Fitting a Minibinder to a Peptidyl-Prolyl Isomerase

A protein surface built largely from loops poses a chemical problem. Its exposed backbone groups and polar side chains are already hydrogen bonded to water, so a binder that covers them must offer replacement partners while also fitting the nonpolar patches in between. The target here, a eukaryotic peptidyl-prolyl cis-trans isomerase, presents such a surface to an 84-residue minibinder. All structures and effects on binding described here are predictions, not measurements, and may be mistaken.

Target sequence: MALVSLSCTHGTLEIELFYKETPKTCRNFIELSKAGYYDGCIFHTLVPEYICQTGDPKGDGTGGESIYGPVFQDEISSKLSHDRKGVVSMANAGRNANSSQWFITYKPSPHLDGKHTVFGQVTESTLSVLDDMQLVKTKHDKPLKEVKIYSAEVLQDPWAKQPLPEGACIPDKPLVSGSRSGKKQCSIQ

Starting binder sequence: MREYSKEEIERRVREILETSSSDEEAIRRLMELLSELQSQEGLQYVFKVLEALNPELIEEFKRSLRKSIPDMSPEEQERRRRRQ

Predicted structure:
């Protein structure tokens, strides 16, 4: 079982990860979470009754890298679909252009199947946090009051005690106004 | 399924750079190439080749990787219009 807990503005979101069907995507999410890459990220996009989107350290939709580099391949599984509230899926810039951004559905969105990698599900016990987030007023699909991930904790890690995949690096957080740059942490080749 | 060799990827990137009429066209063709690749190594190699051949374009290409809101269905678009 793979499980991540996000401490957010409106409460804890627990996400169960489908690591057997989408191992590369789940490994990326877990390693970025463990490294604090998502700490302080906002849900920069909130479309009531559709989706909320996050995972960009720049906070404007233009940022984020993966542990594999600027992009990594889709992991489309016939066993996984955008069929309910709380589906966790990768945002992308087209086929095989995933990085660090992801979204959560508020309703079934079957038109996204085959186009976005479904890799997790918000647990039933924390689904109500999504309802509370949805009440935040928005302008141009951006929350007027910040909805923030304060920290991410990996509660169950299928790759515990394993080194990063060969060739992988923890990406630096991009610069934001008044911030400093970091350094990448990479695997031994 | 077809696996591209490093030589094939390099040839494709050179062709895109040599035959595109604009940076915008080159970027669209690079995105298409990414969509055709079957491995993470292939994806990484595109960026490696591009950095060697046209480092200025690689930065514009990375910026073009903006992750927009997932496309809404026609039904969702109609629902938003009714809400104003």
């Amino acid at each position: 079982m793979a499980l991540v807990s996000l401490s957010c503005t409106h409460g804890t979101l627990e996400i169960e990860l489908f690591y057997k069907e989408t191992p590369k995507t789940c490994r990326n999410f877990i390693e970025l979470s463990k490294a604090g890459y998502y700490d302080g990220c906002i849900f920069h996009t909130l479309v009531p009754e559709y989706i909320c989107q996050t995972g960009d350290p720049k906070g404007d939709g233009t940022g984020g890298e993966s542990i594999y580099g600027p992009v990594f391949q889709d992991e489309i599984s016939s066993k996984l679909s955008h069929d309910r509230k709380g589906v966790v899926s990768m945002a992308n810039a087209g086929r095989n252009a995933n990085s660090s951004q992801w979204f959560i559905t508020y309703k079934p969105s079957p038109h996204l199947d085959g186009k976005h990698t479904v890799f997790g599900q918000v647990t039933e016990s924390t689904l109500s946090v999504l309802d509370d987030m949805q009440l935040v007023k928005t302008k141009h699909d951006k929350p007027l009051k910040e909805v923030k991930i304060y920290s991410a904790e990996v509660l169950q890690d299928p790759w515990a005690k394993q080194p990063l995949p060969e060739g992988a690096c923890i990406p630096d957080k991009p610069l934001v106004s008044g911030s400093r740059s970091g350094k990448k942490q990479c695997s031994i080749q | 399924m077809r696996e591209y060799s490093k030589e094939e990827i390099e040839r494709r990137v050179r062709e895109i750079l040599e035959t595109s009429s604009s940076d915008e066209e080159a970027i669209r063709r690079l995105m298409e190439l990414l969509s055709e690749l079957q491995s993470q190594e292939g994806l990484q190699y595109v960026f490696k080749v591009l950095e060697a051949l046209n480092p200025e374009l690689i930065e514009e290409f990375k910026r073009s990787l903006r992750k927009s809101i997932p496309d809404m269905s026609p039904e969702e678009q109609e629902r938003r219009r009714r809400r104003q």

In the starting model, the binder's third helix lays Q40, L43 and F47 against the target loop running from Y68 to Q73. Farther along, a binder loop places K67 beside target A91, N92 and Q101, and binder P70 among target I51, F103, L112 and H116. The fifth helix then passes target Y50 and D141. Each round mutates the working design, the best so far, and is judged against it.

Round 1 tests Q38Y/L65K, and computed binding goes down sharply. Binder Q38, in a loop, only grazes target Q73, whereas L65, in the fourth helix, rests against target V71 and A93. The variant cannot be placed reliably on the target, so its contacts are unknown. A charged lysine plausibly suits that nonpolar patch poorly, although the tyrosine may contribute to the loss.

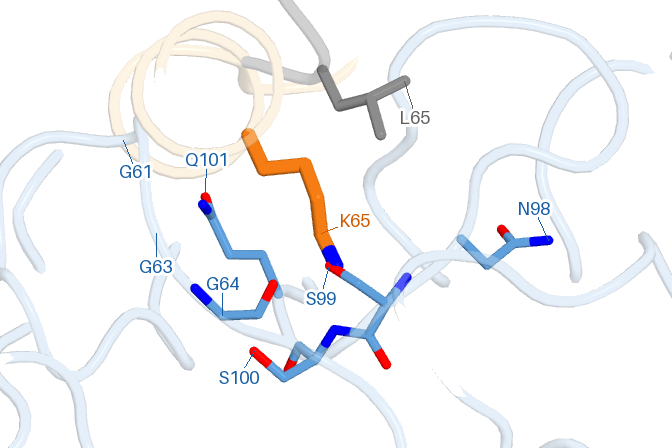
Binder L65K, overlaid on the earlier design's pose near target G61, N98, S99 and Q101, with the old side chain gray, the new one orange and target residues blue. These views use one predicted model apiece and draw its polar contacts as dashes; the discussion ignores those that don't recur across predictions.

With Q40E/L65M in round 2, computed binding is essentially unchanged. Binder Q40 hydrogen bonds to the backbone of target Y68, V71 and Q73. Glutamate keeps only the link to Q73 but adds a salt bridge to target K24, which may compensate. Methionine at binder position 65 remains nonpolar and stays against target A93, though it leaves V71. Neither mutation is kept.

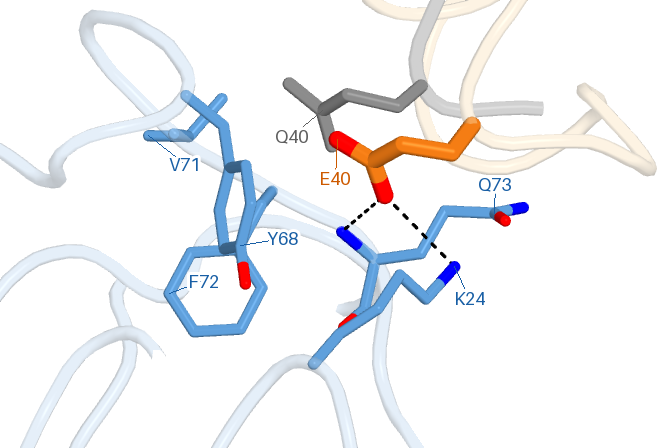
Binder Q40E with target K24, Y68, V71, F72 and Q73.

In round 3, P70Q/R83F, computed binding goes down. The ring of binder P70 sits in the largely nonpolar pocket of target I51, F103, L112 and H116, while its backbone bonds to Y50. Glutamine bonds to target N92 and H116 instead, and neighboring binder I69 takes up the contacts with F103 and L112. At position 83, in the fifth helix, a faint contact with target P48 and E49 disappears. Losing the compact, rigid proline is the likelier cause.

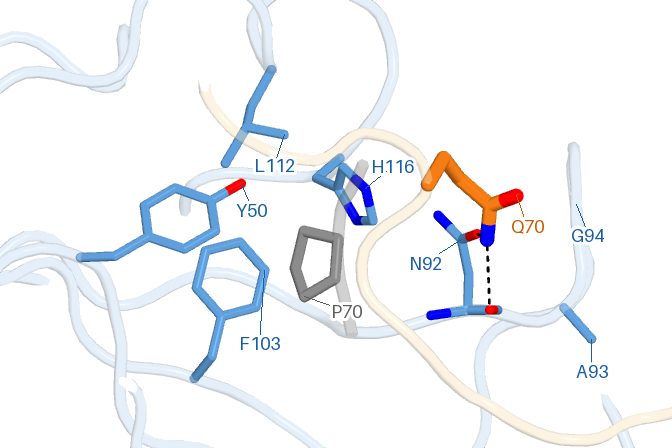
Binder P70Q with target Y50, N92, F103, L112 and H116.

Round 4 brings Q40R/S73Y, and computed binding goes down steeply. No dependable model of the complex emerges. Arginine would put a long, positive side chain where glutamate was able to pair with target K24. Tyrosine would add a large ring where the small binder loop residue S73 lies against target H111. Either could disturb the fit.

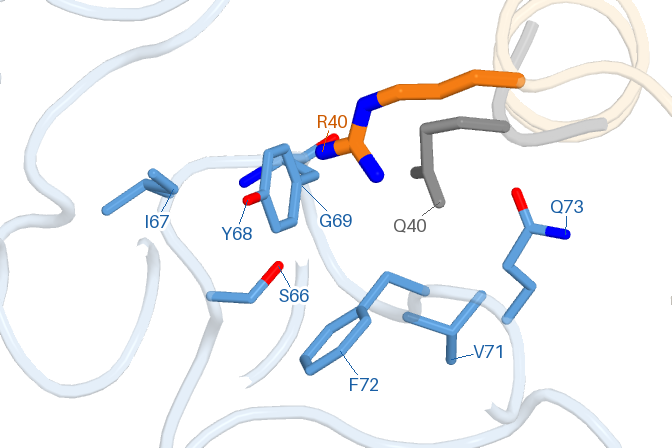
Binder Q40R, overlaid on the earlier design's pose beside target Y68, V71, F72 and Q73.

F47K/E76M follows in round 5, where computed binding goes down by a wide margin. In the working design, binder F47 covers target P70 and V71, and binder E76, in the fifth helix, leans on target Y50. The variant's position is too uncertain to interpret. Trading an aromatic ring for a charge over nonpolar side chains is a reasonable suspect, but this pair cannot separate the causes.

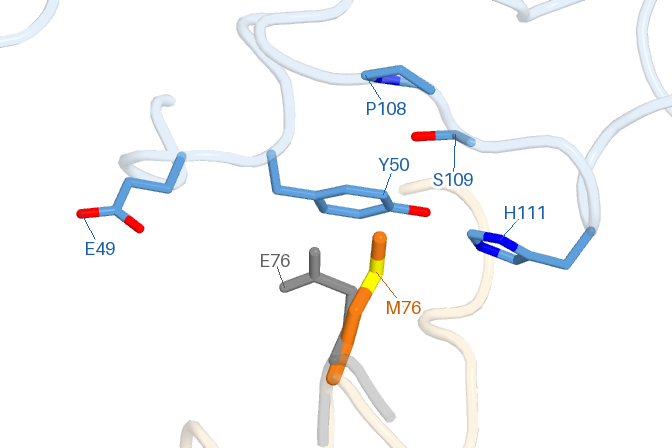
Binder E76M with target E49, Y50, S109 and H111.

Round 6 introduces K67Q/R80H, and computed binding goes up. Binder K67 lies against target A91, N92 and Q101, with its side chain bonded to S99 and its backbone to Q53 and G61. Glutamine preserves all of this and adds a hydrogen bond to the backbone of target A97. A neutral amide can both donate and accept hydrogen bonds, and it should cost less to remove from water than a charged amine.

At binder position 80, histidine replaces arginine's salt bridge to target D141 with a hydrogen bond, and also meets target V47. Nearby, binder E76 gains bonds to target S109 and H111, and binder R79 no longer sits unfavorably close to the positive target K107. The gain cannot be assigned to either mutation alone, and both enter the working design.

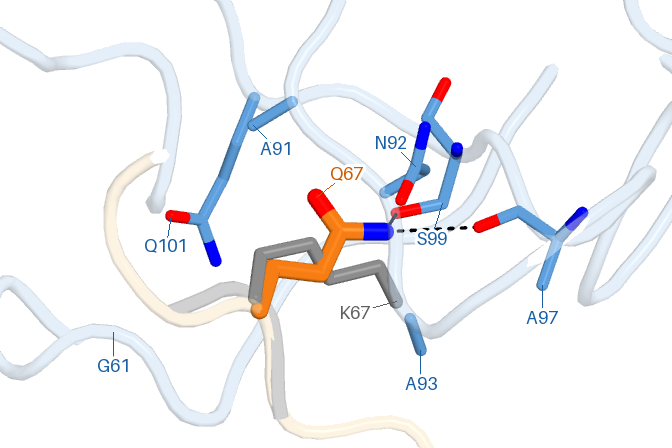
Binder K67Q with target G61, A91, N92, A97, S99 and Q101.

For D71E/M72Y, in round 7, computed binding goes down. Both positions lie in the binder loop. E71 retains the backbone bonds to target Y50 and H111 and gains a salt bridge to K115. Y72 stays against target Y50 and bonds to D141, but gives up methionine's contact with V47. Meanwhile binder E76 loses its bonds to target S109 and H111, and binder R79 again approaches target K107. The new polar contacts seem not to pay for this disturbance of the fifth helix.

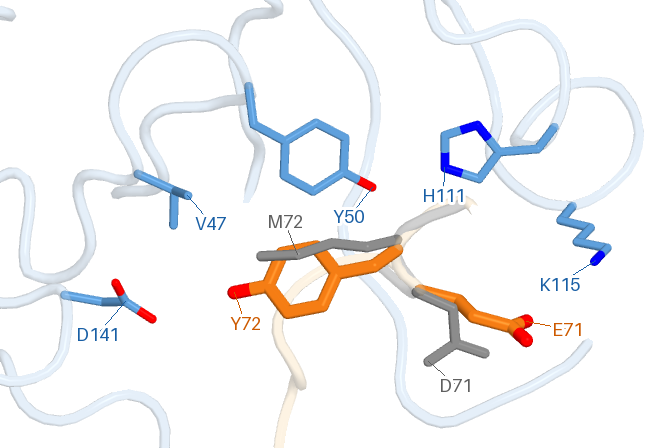
Binder D71E/M72Y with target V47, Y50, H111, K115 and D141.

Round 8 combines Q44N/H80Y, and computed binding goes up. In the binder's third helix, the shorter N44 bonds to the backbone of target Y68 just as glutamine does. Y80, like histidine, contacts target V47 and bonds to D141, while binder M72 loses its own contact with V47. A larger ring might cover the valine better, and a shorter amide has less flexibility to lose, but the contacts themselves do not explain the gain. Both mutations are carried forward.

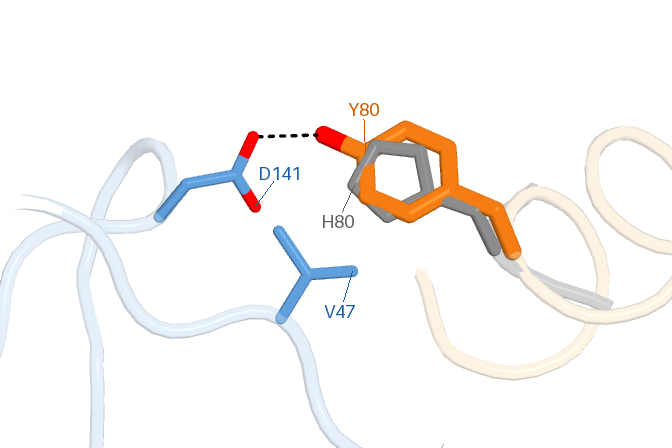
Binder H80Y with target V47 and D141.

In round 9 the mutations are L34Y/S35V, and computed binding goes down a long way. Both lie in the binder's second helix, where the backbone of L34 bonds to target N96 and S35 just brushes R95 and N96. Tyrosine reaches target V71, but the backbone bonds from binder positions 34 and 37 to N96 vanish, and binder L43 leaves target F72. Bulkier side chains may displace the end of this helix.

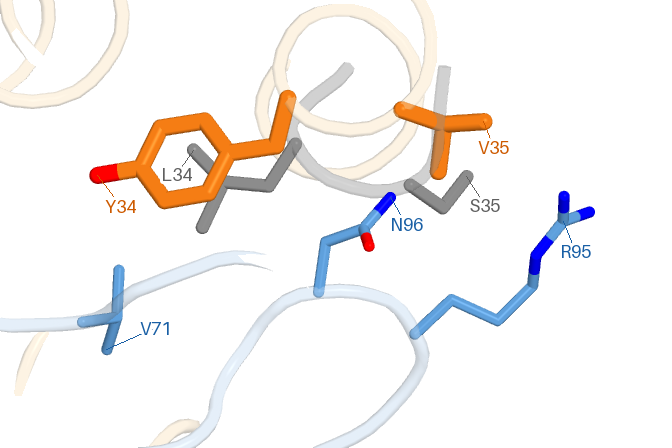
Binder L34Y/S35V with target V71, R95 and N96.

M31F/R66G, in round 10, leaves computed binding about level. In the second helix, F31 makes fuller contact with target A93 than methionine does, while binder L65 loses its contact there. Glycine at loop position 66 surrenders arginine's contact with target T62. These changes may be minor or may cancel, and the working design stays as it is.

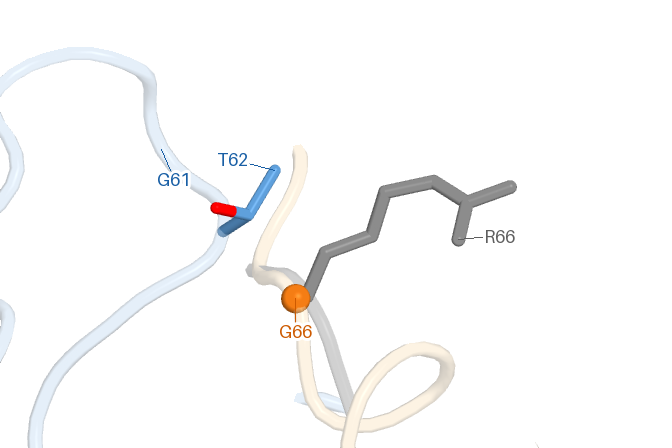
Binder R66G with target G61 and T62.

Round 11 tries Q67M/E76N, and computed binding holds roughly steady. Methionine abandons the whole network of binder Q67 and rests against target T62, while N76 lets go of target Y50, S109 and H111. The binder compensates in part, it seems, with a backbone bond from L65 to target A93 and contacts from K62 to target P70 and from R66 to target G63. Even so, the small effect is hard to explain, and it shows that neither Q67 nor E76 is indispensable in the models. The pair is not adopted.

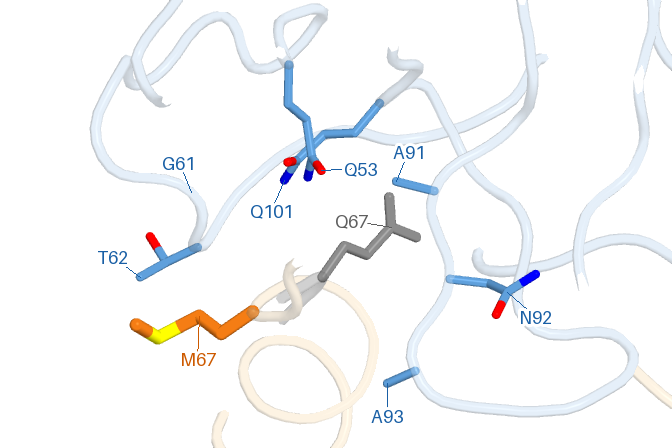
Binder Q67M with target Q53, G61, T62, A91, N92 and Q101.

With F47I/Q67W in round 12, computed binding goes down heavily. Isoleucine at binder position 47 scarcely reaches target P70 and loses V71, so nonpolar character alone does not reproduce the ring's coverage. Tryptophan spreads over target T62, A91, N92, A93, S99 and Q101, but lacks glutamine's bonds to G61, A97 and S99. Since methionine also loses those bonds at little cost, the missing phenylalanine or the bulk of tryptophan is the more likely explanation.

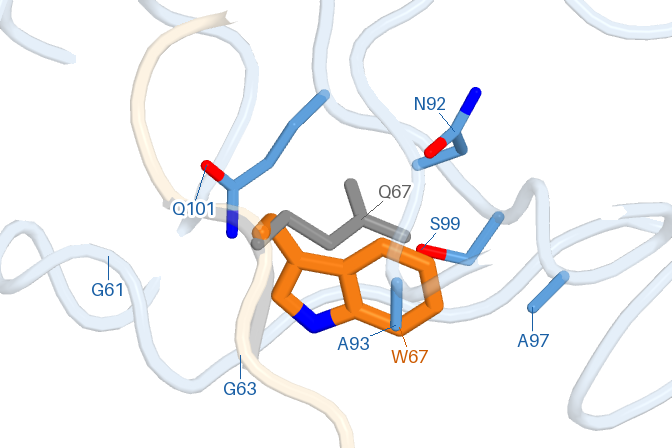
Binder Q67W with target G61, N92, A93, A97, S99 and Q101.

Round 13 pairs S35V/N44E, and computed binding again goes down sharply. Binder N44 donates a hydrogen bond to the backbone of target Y68, which a charged glutamate side chain cannot do, and E44 hardly meets that residue. V35 remains marginal to the interface, yet binder L34 loses its bond to target N96, as in round 9. Binder L43 also leaves target V71, and Q67 loses target A97. The recurrence casts suspicion on valine, a poor helix former, without isolating it.

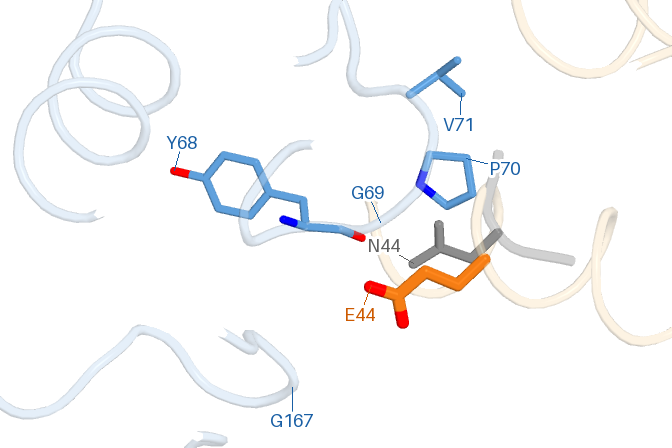
Binder N44E with target Y68, G69, P70 and V71.

In round 14, L43M/N44Q, computed binding goes down substantially. Methionine keeps leucine's contacts with target V71, F72 and Q73 and extends to N96. The restored glutamine now bonds to the backbone of target G167 rather than Y68. Binder L37 loses its bond to target N96, and binder Q67 its bond to A97. Glutamine served adequately in earlier working designs, so methionine or the combination may be shifting the helix.

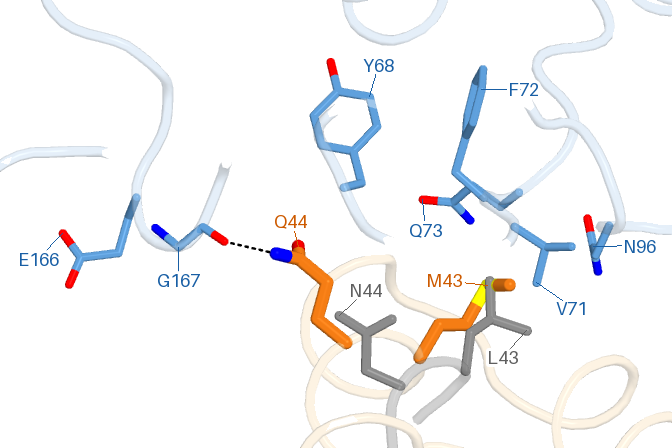
Binder L43M/N44Q with target Y68, V71, F72, Q73, N96 and G167.

Round 15 makes F47Y/K62Y, and computed binding goes down markedly. Y47 still covers target P70 and V71. Y62, in the binder's fourth helix, joins it at target P70, where lysine makes no lasting contact. Elsewhere, binder L34, Q40 and Q67 lose their links to target N96, K24 and A97, respectively. Crowding by the two rings is possible, but the local contacts give no clear reason for so large a loss.

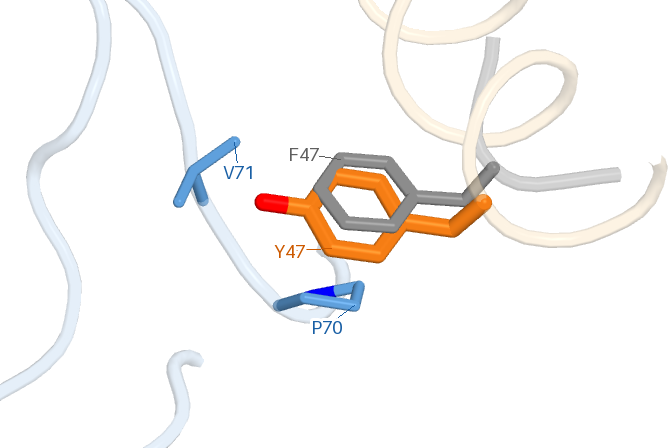
Binder F47Y with target P70 and V71.

For L43E/S68R, in round 16, computed binding goes down drastically. The models settle on no trustworthy arrangement. Glutamate would press a charge against target V71 and F72, where binder L43 provides nonpolar cover. Arginine would greatly enlarge binder loop residue S68, which only skims target Q53 and N92. Either change could be responsible.

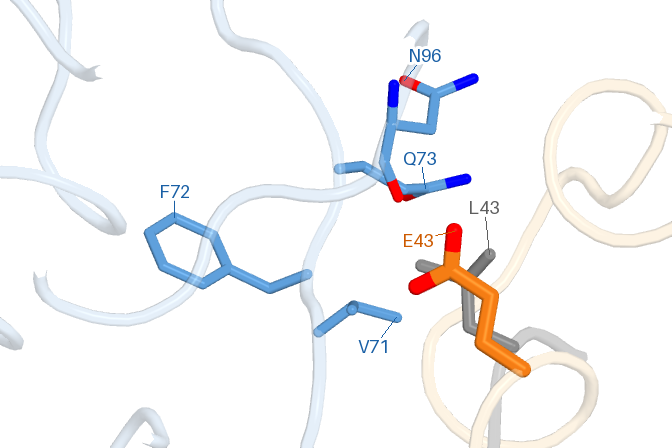
Binder L43E with target V71, F72, Q73 and N96.

Round 17 tests Q67N/M72F, and computed binding goes down. Asparagine keeps the backbone bonds to target Q53 and G61 but, being shorter, makes no bond to A97 or S99. F72 contacts target V47 as well as Y50. As with tyrosine at this position in round 7, binder E76 loses its bond to target S109 and binder R79 lies near target K107. A ring at position 72 may therefore unsettle the fifth helix, though neither round tests it alone.

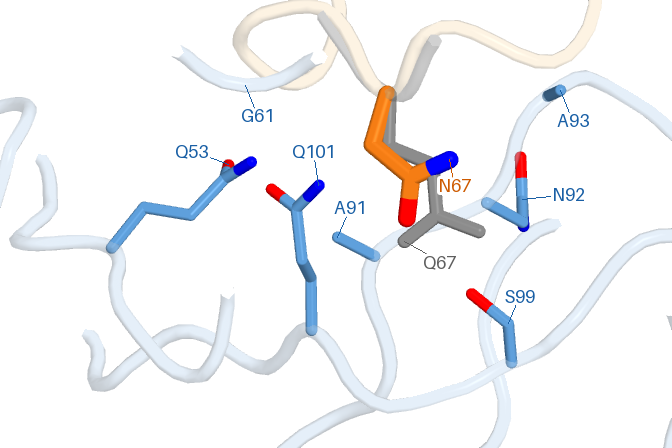
Binder Q67N with target Q53, G61, A91, N92, S99 and Q101.

The best design overall is the one from round 8, which differs from the start by Q44N/K67Q/R80Y. Its computed binding is far higher than that of the starting design, and its interface is modelled with confidence.

Final binder sequence: MREYSKEEIERRVREILETSSSDEEAIRRLMELLSELQSQEGLNYVFKVLEALNPELIEEFKRSLRQSIPDMSPEEQERYRRRQ

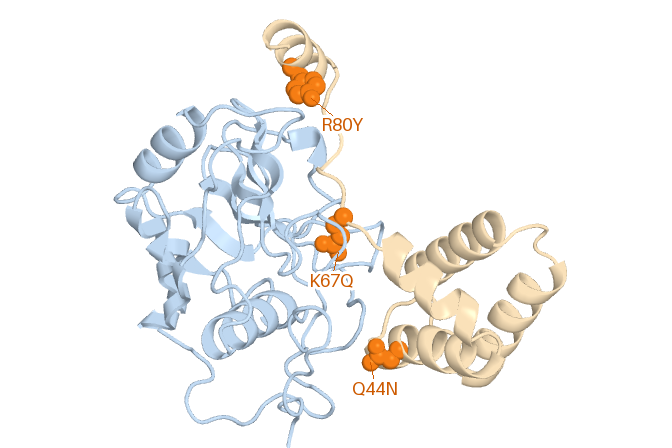
The final complex, with the target pale blue, the binder pale orange and the side chains that differ from the start as orange spheres.

The predictions favor a binder that covers this target's nonpolar patches closely and supplies neutral hydrogen-bonding groups beside them, though every preference is inferred from paired mutations. Against the target loop from Y68 to Q73, they favor leucine at binder position 43, phenylalanine at 47 and a nonpolar side chain at 65, with asparagine at 44 and glutamine or glutamate at 40. The backbone of binder residues 34 and 37 is best left within reach of target N96.

In the binder loop, the models favor proline at 70 for the pocket around target F103 and L112, and glutamine at 67 for the polar groups of target A97 and S99, although methionine is tolerated there alongside E76N. At binder position 80 they favor tyrosine, which can both cover target V47 and bond to D141. The changes to avoid, on these predictions, are charges at binder positions 43, 44, 47 and 65, arginine at 40, extra bulk at 34, 35, 68 and 73, and aromatic rings at 72. A new contact is of doubtful value when it comes at the expense of those already holding the neighboring helices in place.